# Designing a minibinder for NifB

The target is the bacterial FeMo cofactor biosynthesis protein NifB.

Target sequence: MKVAFATQDLRRVDAHFGWAKNIAIYDVAPSGHVFLKAVEFEGDLKEDGDDDKLAPKIEAIKDCAILYVAAIGGAGAARVVANNIHPIKVNKPENILALLEKLERVLKGTPPPWLRKALAKDQRRTFEFDE

Starting binder sequence: LGIKETLREMIKVGDRMNPNTFDDEFESWLRELIPLLRELKKHAGEPTSKAGKAHMKLLVDILDKYGDNIDAMAAYFLAIYETSKELLEAVENE

Backbone model:
Amino acid sequence: MKVAFATQDLRRVDAHFGWAKNIAIYDVAPSGHVFLKAVEFEGDLKEDGDDDKLAPKIEAIKDCAILYVAAIGGAGAARVVANNIHPIKVNKPENILALLEKLERVLKGTPPPWLRKALAKDQRRTFEFDE
Amino acid sequence: LGIKETLREMIKVGDRMNPNTFDDEFESWLRELIPLLRELKKHAGEPTSKAGKAHMKLLVDILDKYGDNIDAMAAYFLAIYETSKELLEAVENE
Repeated sequence: MKVAFATQDLRRVDAHFGWAKNIAIYDVAPSGHVFLKAVEFEGDLKEDGDDDKLAPKIEAIKDCAILYVAAIGGAGAARVVANNIHPIKVNKPENILALLEKLERVLKGTPPPWLRKALAKDQRRTFEFDE
Repeated sequence: LGIKETLREMIKVGDRMNPNTFDDEFESWLRELIPLLRELKKHAGEPTSKAGKAHMKLLVDILDKYGDNIDAMAAYFLAIYETSKELLEAVENE
């Protein structure tokens, strides 16, 4: 399962999705995690209602199941969900490795229904469920 | 309830959510939010600003499309929570 993190320093989830300098991507399984890549973005994009500025970030994470952010706008979050990505906001800057360890523990146990669907990587996740 | 009071209650529900919880308490929490979102829909015509109308439309569209699907509502929680705060701010400034 691929997990994305909005980050300035590649260590903590400390960035607003729209202005993140980096998106760090990991593969996560019950057995552990692997760093896959970091994608760098220009940090001067304004959040002024122009959602085209989110398009490169959404493209970079299109195959991820989860996105961790420090902040995100409501419309941006809805757009992330429409791409079959579950956005999670942290209430304070969190260490990426600590979040990965929490995910590993959840994956060893009984994950909630929404996470089980993300693990299946089925393109017919939430939308197809309505049909 | 009025529109502002409904939004404040929605925000209180969201404030109690642990973003790292992956248990059944998460679903119980969403079951509190959905009736409040239905109450909010009764006020859909009240926002007057461009921003307020757009925020209300987003919330009503999510409810109409996914309101009976707890897994979809779980995925849209953050969108609902952040939009509720944005809508309250917009309505308070009208």

Every structure and binding outcome here is computed from models of the two proteins together, not measured.

## Helix 4 and the contacts around it

Q: What happens when the starting binder takes Y76R/A79W, both in its helix 4?

A: It is predicted to bind far worse. Binder Y76 lay against target A78 and V81, and binder A79 against target A77 and A78. The candidate has no reliable pose, so its contacts cannot be read. A charge and a bulky ring may both fit poorly on this nonpolar stretch of helix.

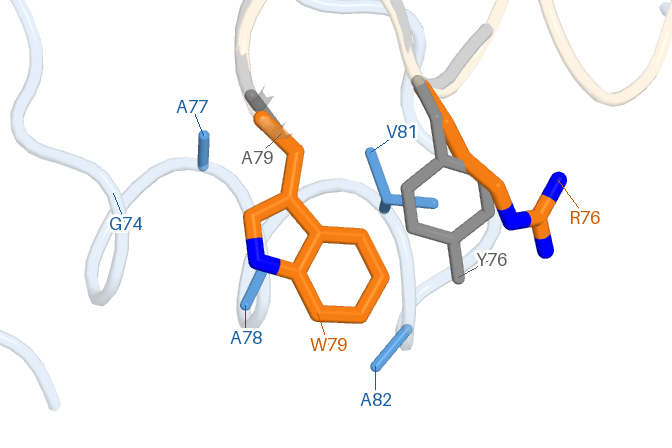
Y76R/A79W near target A77, A78 and V81, with old side chains gray, new ones orange and target residues blue. Each close-up shows one of several predicted models, with close polar atoms joined by dashes; the text goes by what most predictions agree on, which may be fewer bonds.

Q: How about F22I/L58W, in a binder loop and helix 3?

A: The modelled interaction gets much weaker, and the binder shifts. Its F22 touched target L103, V106, P112 and W114, whereas isoleucine holds no lasting contact. Binder residue 58 leaves target A75 and A78; as tryptophan, it meets target P111, P112 and P113 and hydrogen-bonds to the T110 backbone. These new contacts apparently cannot replace the old ones.

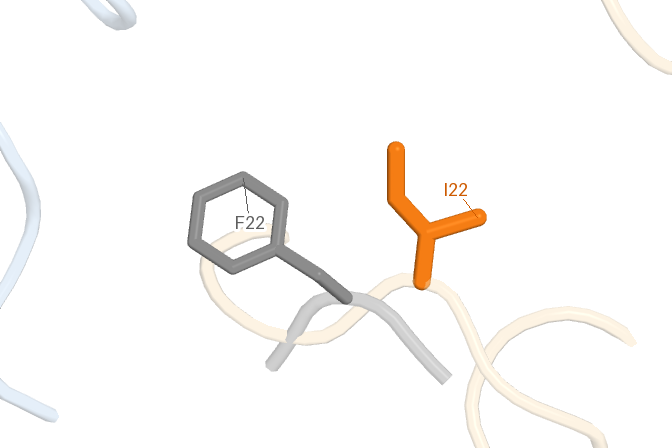
F22I, with the old binder laid onto the new pose and no target residue near enough to draw.

Q: What do two new charges, K65E/L78K, do?

A: They are predicted to destabilize the complex severely, and no dependable pose emerges. Binder K65, in helix 3, had no regular target contact, but binder L78, in helix 4, sat against target I72, P87 and K89. Lysine there would put a positive charge beside both nonpolar groups and another lysine, a plausible cause.

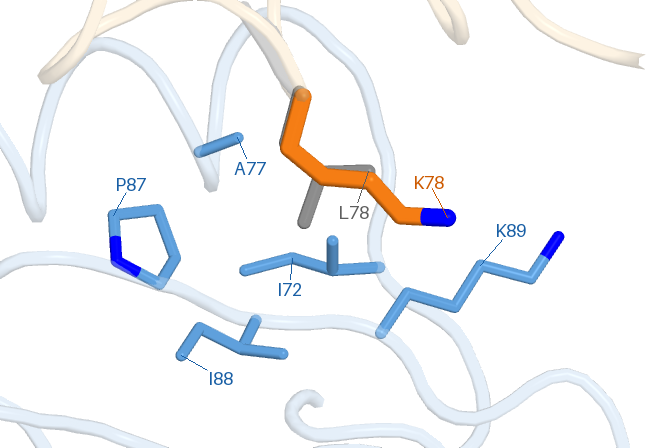
L78K near target I72, P87 and K89, with the variant laid onto the earlier design's pose.

Q: Suppose we add only a few atoms, with F22Y/A79L?

A: This candidate is far less likely to bind, by the model. In a shifted pose, binder Y22 keeps target W114 but trades L103, V106 and P112 for I88 and a hydrogen bond to H86. Binder L79 adds target G74. Although binder M17 and P19 find new partners, binder E82 loses its salt bridge to target K89, and two contacts with the target's A75–A78 stretch disappear.

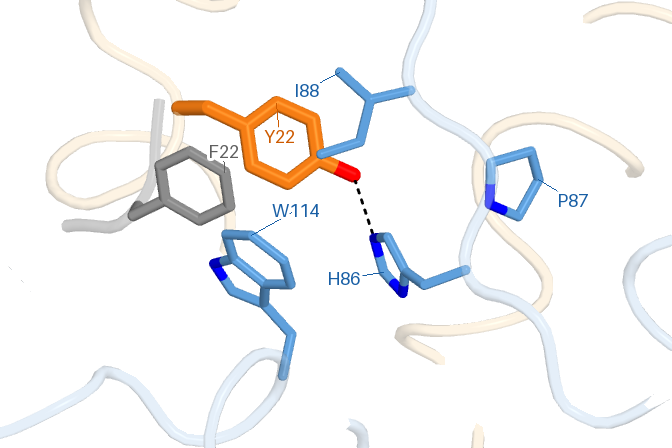
F22Y near target H86, I88 and W114, with the old binder laid onto the new pose.

Q: And K65D/A75I?

A: The binder is predicted to bind worse. Its residue 65 stays clear of the target. Binder A75, in helix 4, only grazed target V81, H86 and P87, while isoleucine presses against V81, H86 and F129. More contact accompanies a poorer result, so the contacts do not explain this one.

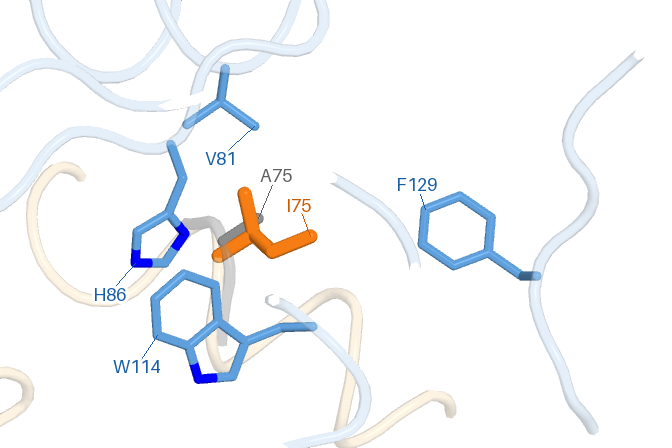
A75I with target V81, H86, W114 and F129.

Q: Where does L58Y/A79V lead?

A: To a much weaker modelled interaction. Binder Y58 retains target A78 but loses A75. Binder V79 adds target V81 to A77 and A78, while binder Y76 comes away from target A78. Binder P19 and N20 gain contacts, but larger side chains may hold the binder off the target's small alanines.

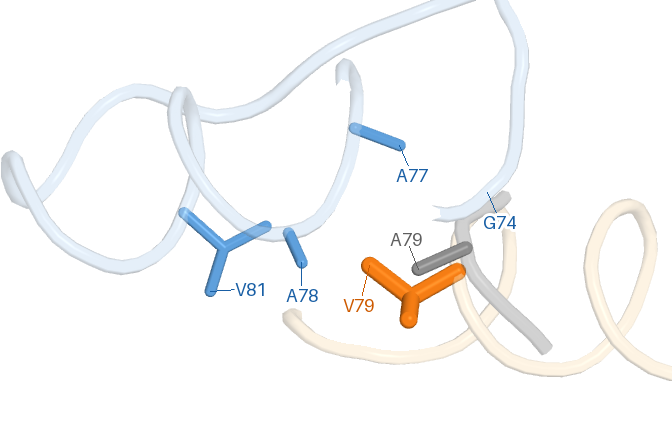
A79V with target G74, A77, A78 and V81.

## The patches near target N91, K89 and W114

Q: What follows from P19G/A72E, in binder helices 1 and 4?

A: The candidate is predicted to bind better. Binder P19 rested on target N91, which glycine only brushes, and binder residue 72 has no consistent contact before or after. The gains lie next door: binder N18 now hydrogen-bonds to target N91 through both backbone and side chain, and binder D71 lies closer along target K117. Removing proline may let N18 settle, though neither edit is tested alone. Both carry forward in the best design so far.

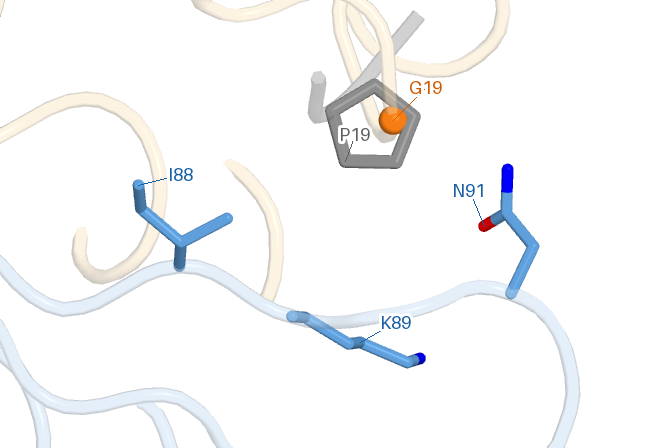
P19G with target I88, K89 and N91.

Q: Building on that design, what do the aromatic edits E82Y/E86F bring?

A: Binding becomes far less likely, by the model, and the pose is uncertain. In helix 4, binder E82 formed a salt bridge with target K89, and binder E86 hydrogen-bonded to the backbone of target G74. Neither ring carries a charge, and phenylalanine cannot replace that hydrogen bond.

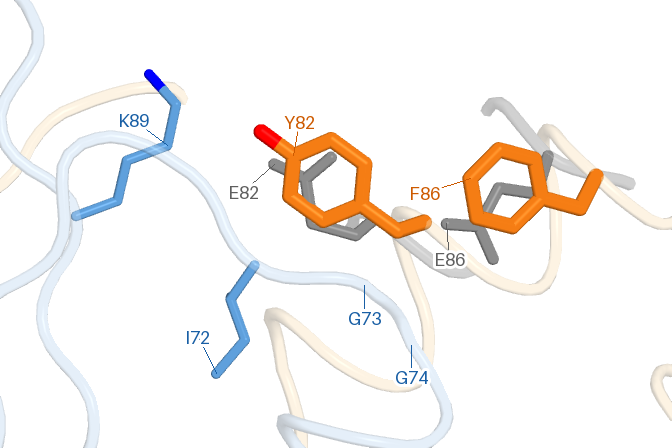
E82Y/E86F with target I72, G73, G74 and K89.

Q: What if the pair is L78F/E86S?

A: The complex is predicted to be strongly destabilized. Binder F78 keeps target P87, I88 and K89 but loses I72, which leucine reached. Binder S86 makes no lasting contact, probably being too short to reach target G74. The backbone of binder N18 also releases target N91.

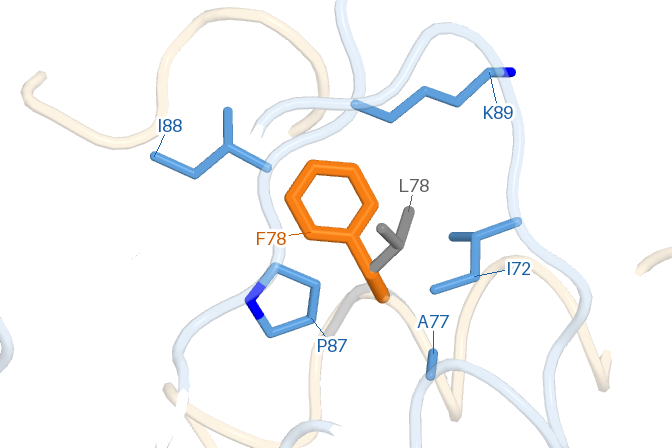
L78F with target I72, P87, I88 and K89.

Q: How does D71E/Y76R fare in helix 4?

A: It is predicted to bind worse. Binder D71 lay along target K117 and formed a salt bridge with it; the longer glutamate merely skims target P113 and R116. Binder E72 takes over the bridge, while binder R76 keeps target V81 but loses A78. The backbone bond of binder N18 goes too. Keeping a charge evidently need not keep its partner.

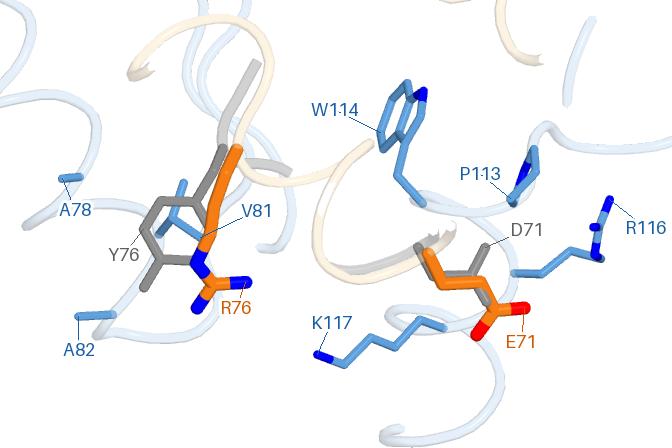
D71E/Y76R with target A78, V81, P113, R116 and K117.

Q: What is the effect of F22W/E86L?

A: The modelled interaction weakens greatly. Binder W22 still meets target L103, V106, P112 and W114, but not I88 and L115, which phenylalanine reaches in the best design so far. Binder L86 cannot hydrogen-bond to target G74. Either loss could matter, though the results with isoleucine, tyrosine and tryptophan all fit a site shaped for phenylalanine.

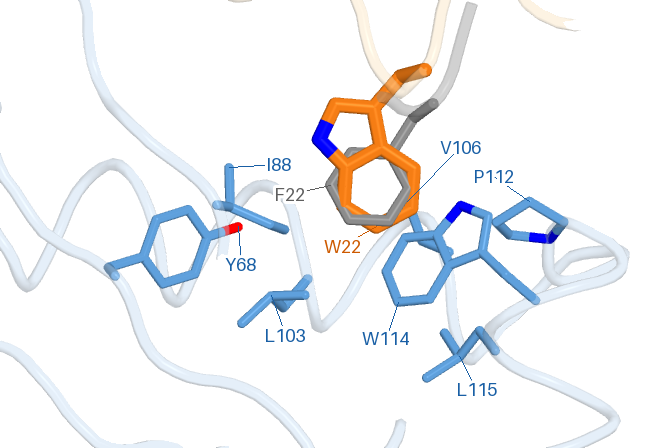
F22W among target I88, L103, V106, P112, W114 and L115.

Q: What about two small edits, G19S/A74G?

A: The candidate is predicted to bind about as well as the best design so far, and is not kept. Binder S19 gains a hydrogen bond to target N91, while binder residue 74, in helix 4, grazes target H86 either way. Binder N18 swaps its backbone bond to target N91 for a bond to the K89 backbone, and binder F22 loses target I88. Gains and losses seem to cancel.

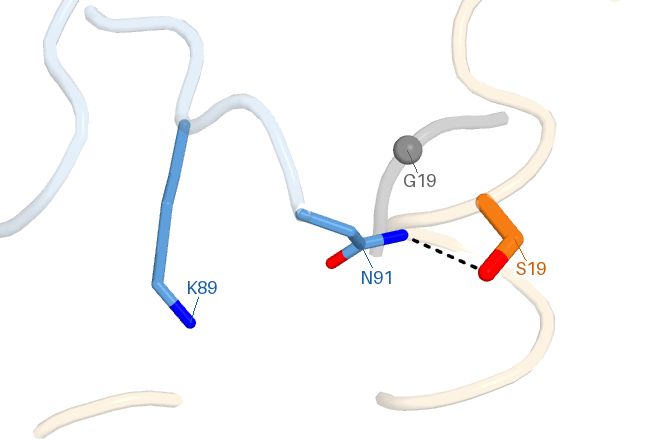
G19S with target K89 and N91.

## Helix 4 along the target's helices and strand

Q: What do two tyrosines, L78Y/E82Y, do?

A: They make binding less likely, by the model. Binder Y78 holds target I88 and K89 but gives up I72 and P87. Binder Y82 lies against target K89 without a salt bridge. Binder A75 gains target V81, and binder K85 is no longer near the like-charged K89, but these benefits apparently fall short.

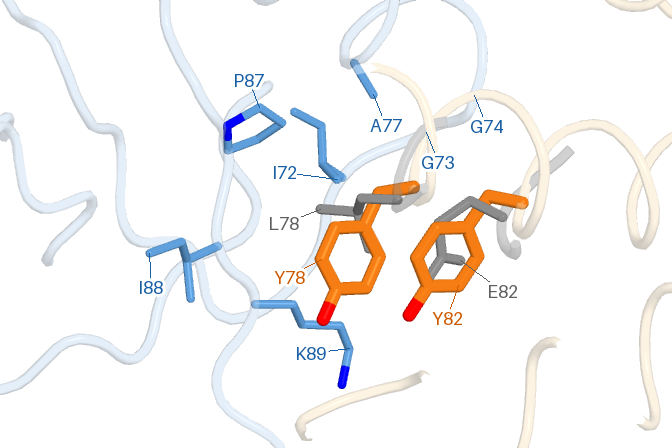
L78Y/E82Y with target I72, P87, I88 and K89.

Q: And shortening two acidic residues, with D71A/E82D?

A: The binder is predicted to bind much worse. Its D82 preserves the salt bridge to target K89. Its A71 hardly reaches target K117, which pairs with binder E72 instead. Both lysines thus still have partners, suggesting that the placement of a salt bridge matters as well as its presence.

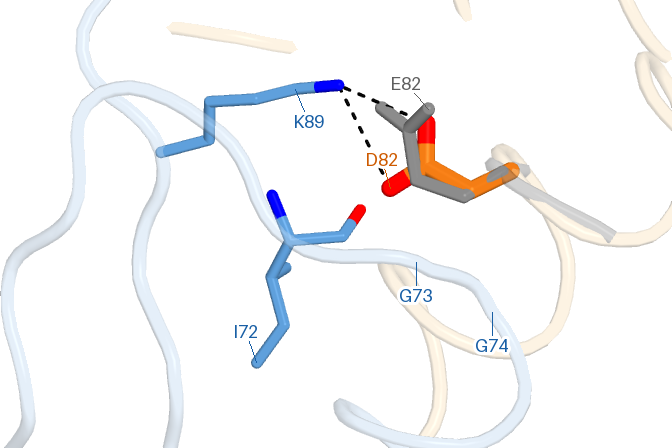
E82D with target I72, G73, G74 and K89.

Q: How does helix 4 respond to A75P/Y76W?

A: The modelled interaction is essentially unchanged, so the edits are left behind. Binder P75 sits against target V81 and H86, and binder W76 covers target A78 and V81 as tyrosine did, suggesting that either ring can serve. Binder E27 gains target P113, while binder L58 loses target A75 and binder N18 loses its backbone bond.

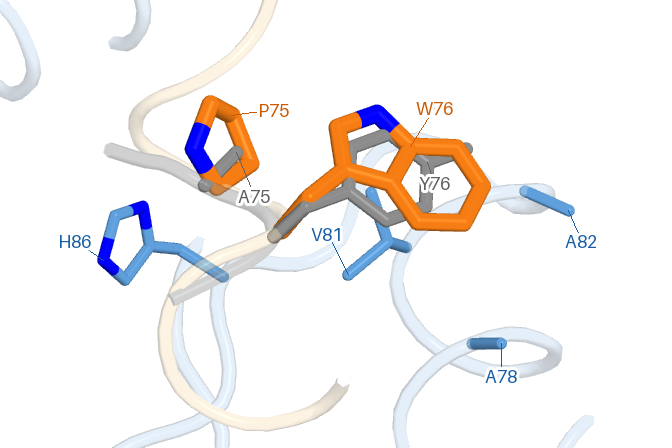
A75P/Y76W with target A78, V81, A82 and H86.

Q: What comes of D71P/A79M?

A: A large predicted destabilization of the complex. Binder P71 loses target K117, again leaving it to binder E72. Binder M79 touches target G74, A77 and A78, but binder L58 and Y76 both lose target A78, and the backbone bond of binder N18 breaks. As with the other enlargements at 79, extra bulk may prevent a close fit.

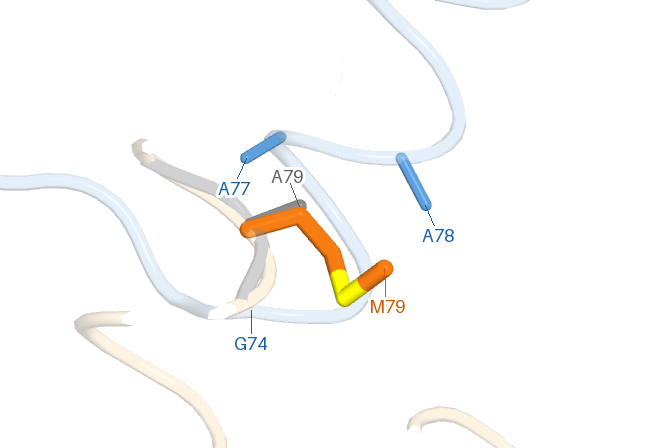
A79M with target G74, A77 and A78.

Q: What does Y76A/E82H do?

A: This candidate is less likely to bind, by the model. Binder A76 scarcely reaches target V81 and loses A78, while binder H82 leaves target K89 for I72. Binder Y66 moves onto target V81, and binder D71 adds contacts with target W114. These may not make up for the missing ring and the lost contact with target K89.

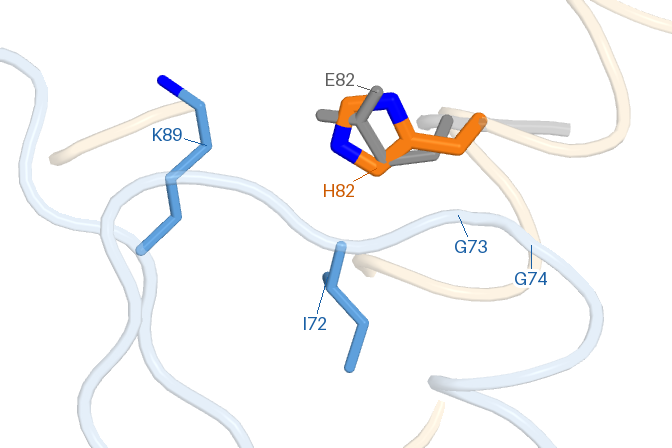
E82H with target I72, G73, G74 and K89.

## The binder loop and the target strand around I88

Q: What happens with two nonpolar edits, T21I/E82M?

A: The modelled interaction gets stronger. In the loop, binder T21 touched only target W114; isoleucine also reaches I88, and its backbone hydrogen-bonds to W114. Binder M82 gives up the salt bridge and lies against target K89, whose long carbon chain can suit a flexible nonpolar partner. Binder F26 regains target W114, and binder K85 is no longer near K89. Binder F22 loses target I88, and binder N18 trades its own backbone bond for one to the target K89 backbone. Better nonpolar packing is a plausible explanation, but the credit is shared. Both edits join the best design so far.

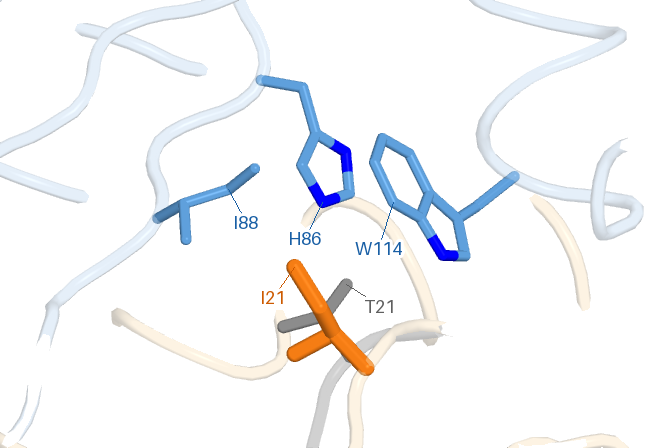
T21I with target H86, I88 and W114.

Q: From there, what does D71E/L78W do?

A: It is predicted to bind far worse. Binder E71 abandons target K117 for a salt bridge with R116. Binder W78 hydrogen-bonds to the target P87 backbone but, like the other rings tried there, loses I72. Binder E27 and A74 gain contacts, yet binder N18 and M82 both lose target K89 and binder F22 loses target P112, suggesting a wider disturbance.

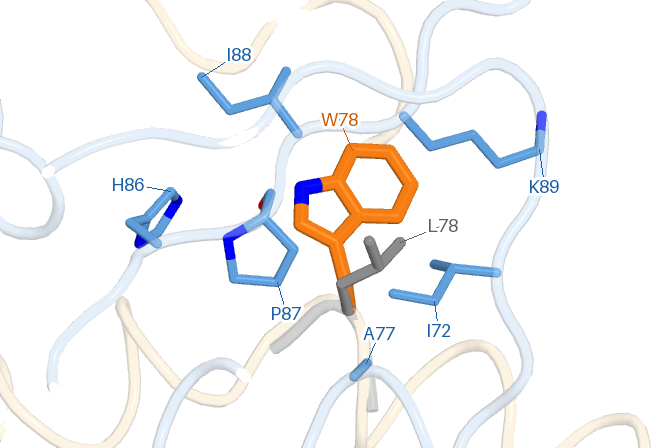
L78W with target I72, P87, I88 and K89.

## What the target asks of a binder

The best design overall carries P19G/T21I/A72E/E82M. It is predicted to bind far better than the starting binder, and its interface is modelled with confidence.

Final binder sequence: LGIKETLREMIKVGDRMNGNIFDDEFESWLRELIPLLRELKKHAGEPTSKAGKAHMKLLVDILDKYGDNIDEMAAYFLAIYMTSKELLEAVENE

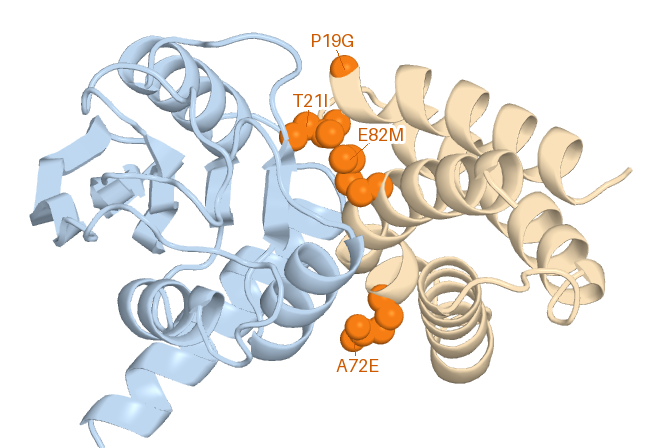
The final complex, with the target pale blue, the binder pale orange and side chains that differ from the start as orange spheres.

Because the edits came in pairs, the preferences at single positions are inferences. Around target W114, the predictions favor nonpolar cover from binder I21, F22 and F26, with phenylalanine at 22 also reaching target L103, V106 and P112. Against the target helix bearing A75, A77, A78 and V81, they favor leucine at binder 58, an aromatic ring at 76 and alanine at 79. Leucine at binder 78 spans target I72 and the P87–K89 strand, with methionine at binder 82 alongside target K89.

The favored polar contacts are binder D71 with target K117, binder E86 with the target G74 backbone, and binder N18 with target K89 and N91, next to a small residue at binder 19. A salt bridge from binder 82 appears dispensable.

The predictions argue against enlarging binder 58 or 79, putting a ring or lysine at 78, removing the ring at 76, and replacing F22, D71 or E86. They also caution against judging an edit by its new contacts alone, since these often come at the cost of a neighbor's fit.